A phenylalanine sits on one strand of our target, with the CDR2 loop of a nanobody gathered around it. The target is a ubiquitin-like domain-containing protein from Cuscuta sect. Cleistogrammica.

Here is the target: MMMMMMMVAVEILTGRWFNVLLGDGATVLDLKKEICVQDKQLPRDRLVLVMDGGGEEQCLMSDDGALLADYGVGDGSHVYLFFTLPPSATSHC

And here is the starting nanobody: QVQLQESGGGLVQAGGSLRLSCAASGNIFGILSSGWYRQAPGKEREFVASIEWSGITFYADSVKGRFTISRDNAKNTVYLQMNSLKPEDTAVYYCAVWAILASNPNRVRHYWGQGTQVTVSS

Co-folded model of the target and the binder:
Amino acid sequence: MMMMMMMVAVEILTGRWFNVLLGDGATVLDLKKEICVQDKQLPRDRLVLVMDGGGEEQCLMSDDGALLADYGVGDGSHVYLFFTLPPSATSHC
Amino acid sequence: QVQLQESGGGLVQAGGSLRLSCAASGNIFGILSSGWYRQAPGKEREFVASIEWSGITFYADSVKGRFTISRDNAKNTVYLQMNSLKPEDTAVYYCAVWAILASNPNRVRHYWGQGTQVTVSS
């Protein structure tokens, strides 16, 4: 059996959600890029991801270079998407 | 520890208005999102409106054009102005806040208010 991919559910608090398919060695930045593939209007540098670990405190996924696995993200994981304040000139996806 | 103080609910006639407030206090580094959900008897809790850190707002389709969410960052308070109320808006309204903790800025916690009853009579 070959398990090289994982499917991550990404949810905006409106209840809108979608699945993102990633390699099991993917980084936080890779996830942000895939979110932008699905919606080109999203400003990648303003995305904030929070891992839903099921507990009362959730992990802010602030290190773009970190592996998703380092935040406990795997197949079937659920991640919340928020939008931060814009930096100076922003680029869209 | 963060606490949410909700106010502004009550009984109002159809077509009337109410303004809900939710003040967050405690050891908060920042607020990612503030908003309102509601739950009518026998139904699941549903999204009503939110305002993101960026200032972007979202509304459920059932309330667009009638409800307006706003905030006062100096007071860590979010408001929901509810106009043209209908009996279908009757529910317990819950404030919800996603806060970045000052004690550990790598952590986020989701806080719920106790709920405030809104009753719209026909």

Numbering runs sequentially along each chain, which makes that phenylalanine F83. Next door, the binder's CDR1 meets target F82, while CDR3 runs along target E56 to L60. Every structure and change in binding here is computed, not measured. Each step modifies the best design so far, which we call the reference.

## Step 1: All three loops

Predicted affinity after L32F+W53Y+V108P stands far below the reference's. Originally, binder L32 touches target F82, W53 lies against T84 and L85, and V108 shares a backbone hydrogen bond with Q58. Proline lacks an amide hydrogen and could break that bond, but the variant has no reliable pose to check.

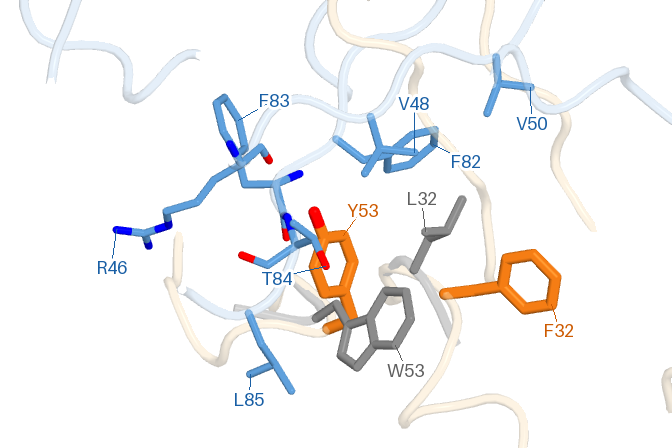
W53Y and L32F overlaid on the earlier pose, with old side chains gray, new ones orange and target residues, including F82 and T84, blue. Here and below, any dashes link polar atoms that lie close in one sampled model; the text follows the consensus of the predictions, so the two can differ.

## Step 2: CDR1 and position 58

Versus the reference, L32I+S33L+F58S is predicted to bind far worse. No convincing complex emerges. Serine removes the ring covering target I12, T14 and F83, while leucine at 33 may crowd target F82.

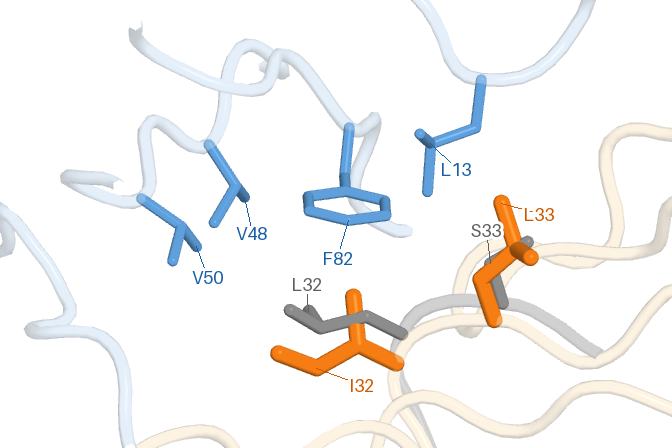
L32I and S33L near target V48, V50 and F82.

## Step 3: Position 53

If W53D is introduced, binding is expected to improve. Tryptophan leans on target T84 and L85. Aspartate keeps the T84 contact and adds hydrogen bonds to T84 and, backbone to backbone, to F83. A small polar residue seems to suit this strand's end, and we carry it forward.

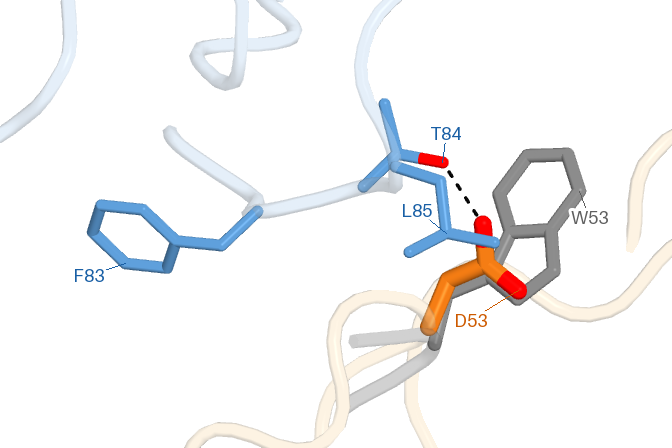
W53D beside target F83, T84 and L85.

## Step 4: Changing charges

With L32E+S33G+E52R+D53S, the binder's modelled hold loosens sharply. Its placement becomes uncertain. A charge beside the target's oily F82 may be costly, as may disturbing binder E52 and D53, which both hydrogen-bond to the F83 backbone.

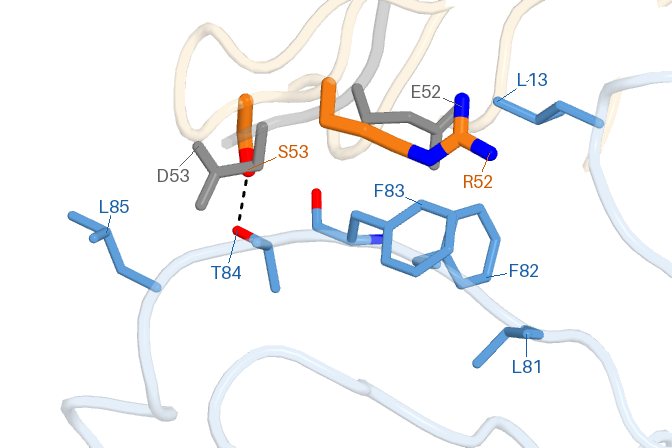
E52R and D53S near target F82, F83 and T84.

## Step 5: Ring, amide and amine

Computed affinity after L32F+D53N+L101K falls well below the reference's. Lysine might seem a natural partner for target E57, which L101 touches, but it arrives with extra bulk beside F82 and a lost charge beside T84. No dependable pose helps us separate these effects.

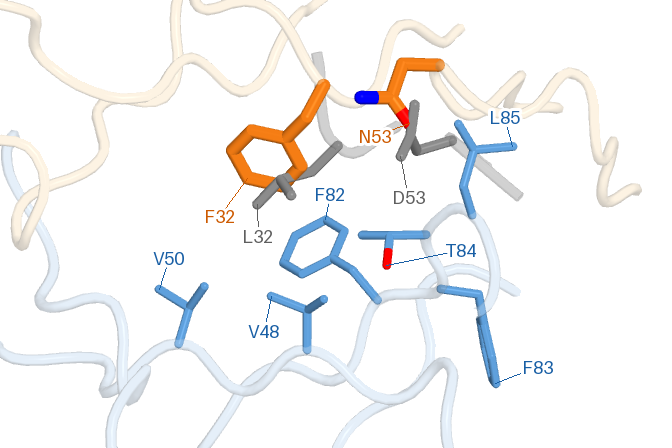
D53N and L32F with target V48, F82 and T84.

## Step 6: Side chains of similar size

Compared with the reference, L32I+E52M+N106S+R109K binds worse in the prediction. I32 still touches target F82, K109 keeps the salt bridge to E56, and S106 additionally reaches S91 and H92 in the target's tail. M52 rests on F82 and F83 but loses glutamate's hydrogen bond to the F83 backbone, one plausible cost.

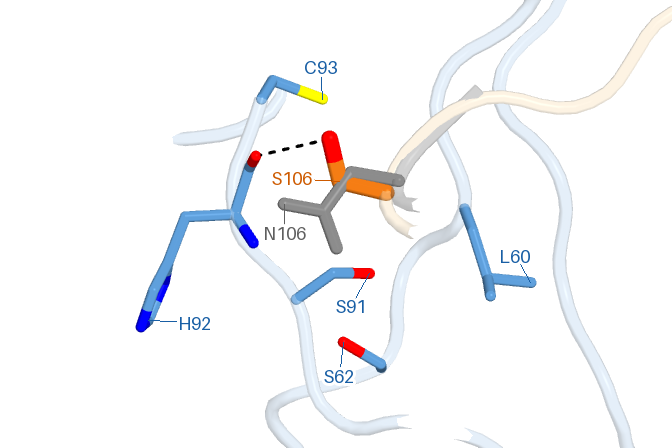
N106S with target L60, S91 and H92.

## Step 7: CDR3 and position 56

Introduce I56L+S103Y+P105L+N106G, and predicted binding improves. Where S103 had no lasting contact, tyrosine now lies against target L60, perhaps usefully covering its nonpolar surface. L56 still meets F83, G106 keeps the backbone bond to L60, and L105 finds no consistent partner. All four substitutions enter the reference, with the credit unassigned.

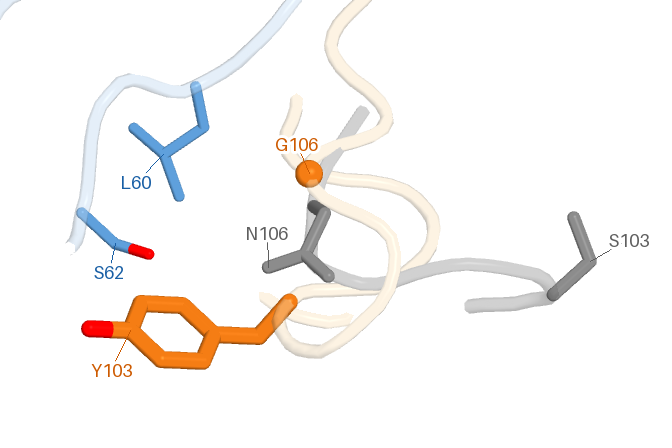
N106G and S103Y near target L60 and S62.

## Step 8: Relocating aspartate

With D53W+S54D+Y103S+G106D, the predicted grip weakens greatly. D54 gains a salt bridge to target R46 but loses its backbone bond to F83. The bond from position 53 to T84 also goes, as does the contact from 103 to L60. The new charge pair apparently cannot compensate.

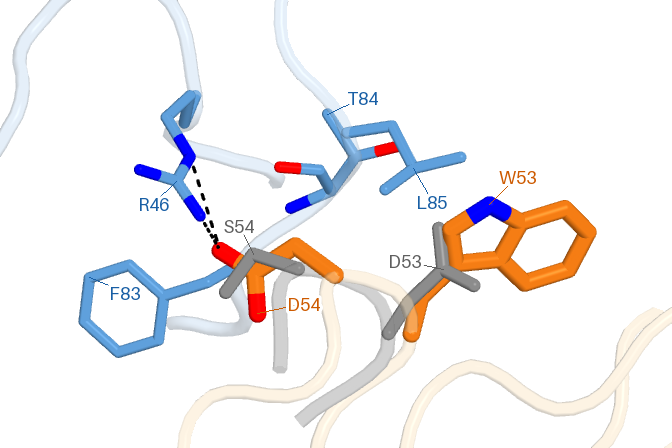
S54D and D53W with target R46, F83 and T84.

## Step 9: Shorter side chains

Affinity after S54A+Y103V+R109Q is computed to lie below the reference's. Alanine preserves serine's contacts, which points toward CDR3. There, V103 does not reach target L60, Q109 loses the salt bridge to E56, and binder R107 loses its bridge to E57.

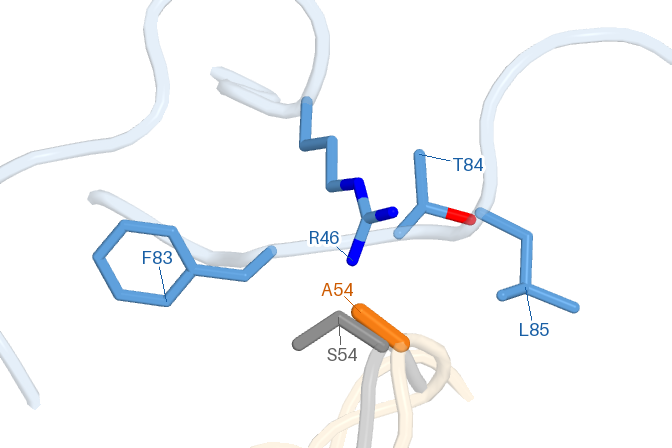
S54A beside target R46, F83 and T84.

## Step 10: Tyrosine at 32

Against the reference, L32Y is predicted to bind much worse. Leucine nestles against target V48 and F82, and this substitution alone leaves no credible pose. The larger, polar-tipped ring probably fits that hydrophobic patch poorly.

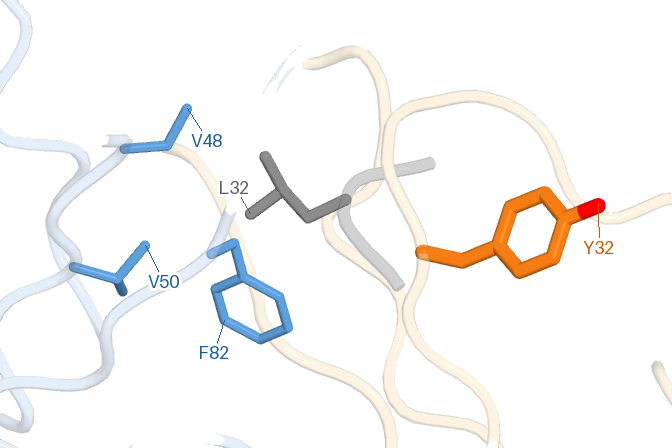
L32Y near target V48, V50 and F82.

## Step 11: Phenylalanine at 56

If L56F goes into CDR2, binding is expected to weaken. The ring touches target F83, as leucine does, and also reaches R46. The contacts do not explain the loss.

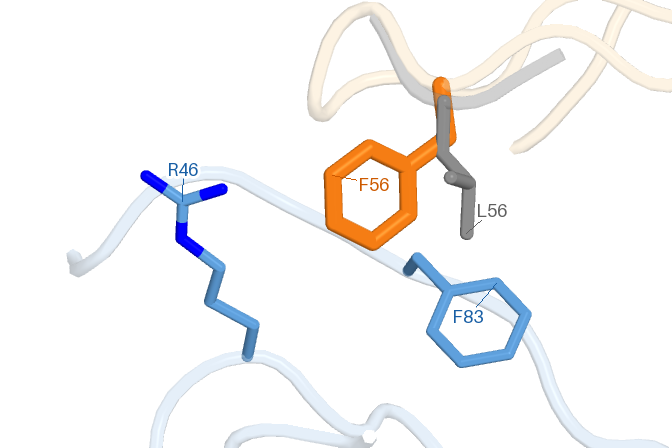
L56F with target R46 and F83.

## Step 12: Prolines in CDR2

With E52P+S54P+Y103N+G106L, the computed hold loosens drastically. We have no trustworthy complex, but binder E52 and S54 normally hydrogen-bond to the target's F83 backbone, and prolines could disrupt both bonds. The other substitutions alter residues that meet target L60.

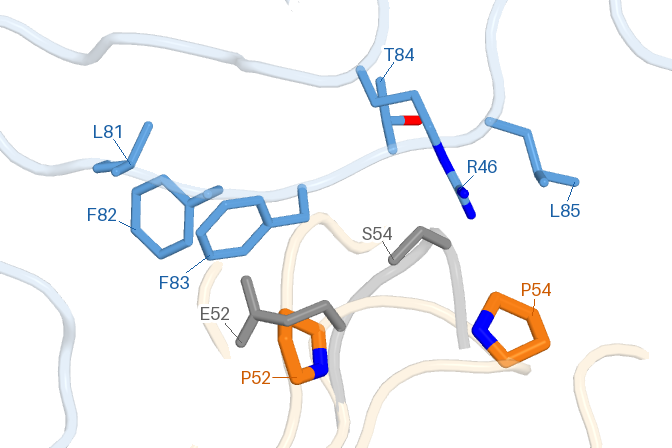
S54P and E52P overlaid on the earlier pose, near target F82, F83 and T84.

## Step 13: Polar positions

Predicted affinity after E52L+D53E+Y103H+R109I sits far beneath the reference's. The binding arrangement is unresolved. Chemically, leucine cannot replace E52's side-chain bond to target F83, nor isoleucine R109's salt bridge to E56, though any of the four changes may contribute.

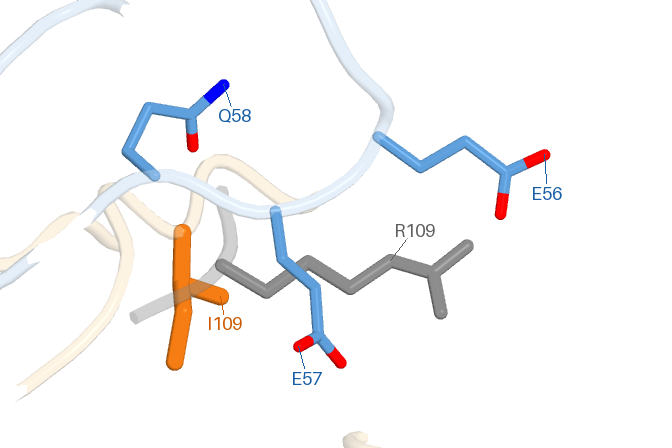
R109I overlaid on the earlier pose, beside target E56, E57 and Q58.

## Step 14: Proline at 32

Versus the reference, L32P binds far worse in the model. The nanobody cannot be placed reliably. Proline constrains the backbone and has less reach toward target V48 and F82, suggesting that leucine's shape matters as well as its oiliness.

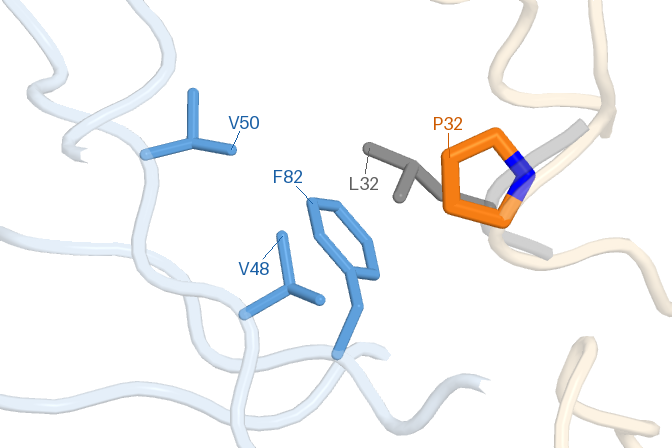
L32P near target V48, V50 and F82.

## Step 15: The periphery

If we introduce F29Y+G30L+H110R, predicted binding improves. Positions 29 and 30 in CDR1 have no stable target contact before or after, and 110 in CDR3 loses a glancing one with Q58. Elsewhere, binder Y103 trades target L60 for a hydrogen bond to E57, D53 loses its bond to T84, and W98 leaves Q58. These shifts offer no clear explanation, so the effect may be indirect. All three substitutions join the reference.

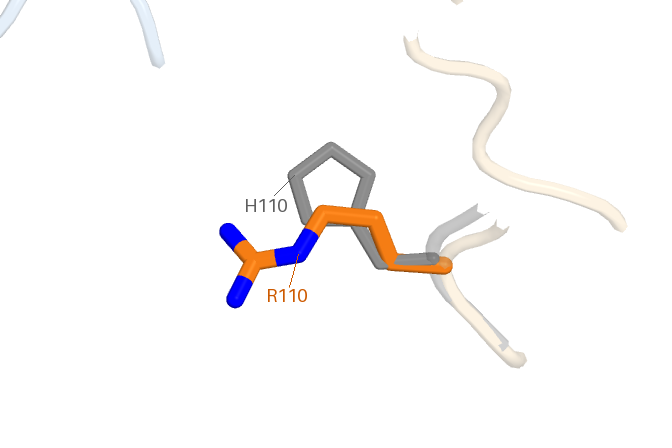
H110R, with no target residue close enough to draw.

## Step 16: Positions 53, 103 and 105

With D53W+Y103S+L105G, the modelled hold slackens greatly. Tryptophan touches target T84 but lacks D53's bonds to the F83 and L85 backbones. S103 loses the bond to E57, and G105 no longer brushes L60. The loss agrees with step 3, although position 53 is not isolated here.

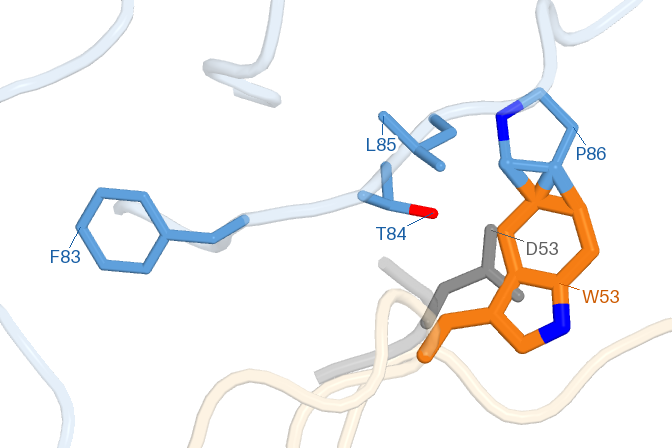
D53W beside target F83, T84 and L85.

## What the target asks for

The best design comes from step 15 and carries F29Y+G30L+W53D+I56L+S103Y+P105L+N106G+H110R. It is predicted to bind far better than the start, with moderate confidence in its interface.

Here is its sequence: QVQLQESGGGLVQAGGSLRLSCAASGNIYLILSSGWYRQAPGKEREFVASIEDSGLTFYADSVKGRFTISRDNAKNTVYLQMNSLKPEDTAVYYCAVWAILAYNLGRVRRYWGQGTQVTVSS

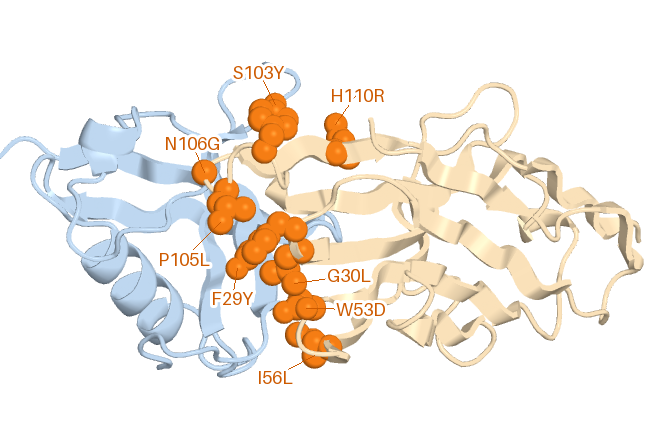
The final complex, with the target pale blue, the binder pale orange and side chains that differ from the start as orange spheres.

The predictions favor leucine at binder position 32, against target F82. Binder F47, F58 and W98 supply aromatic packing around target L13, T14, F82 and F83, though none is tested alone. Along target F83 to L85, the preference is for a hydrogen-bonding CDR2: glutamate at 52, aspartate at 53 and a small residue such as serine at 54, with leucine alongside at 56.

In CDR3, the favored design pairs the backbones of G106 and V108 with target L60 and Q58, keeps tyrosine at 103, and offers target E56 a positive charge at 109. That evidence comes from grouped substitutions.

The clearest things to avoid, by these predictions, are tyrosine or proline at 32, tryptophan at 53 and phenylalanine at 56. More tentatively, keep proline away from positions that hydrogen-bond to the target's backbone.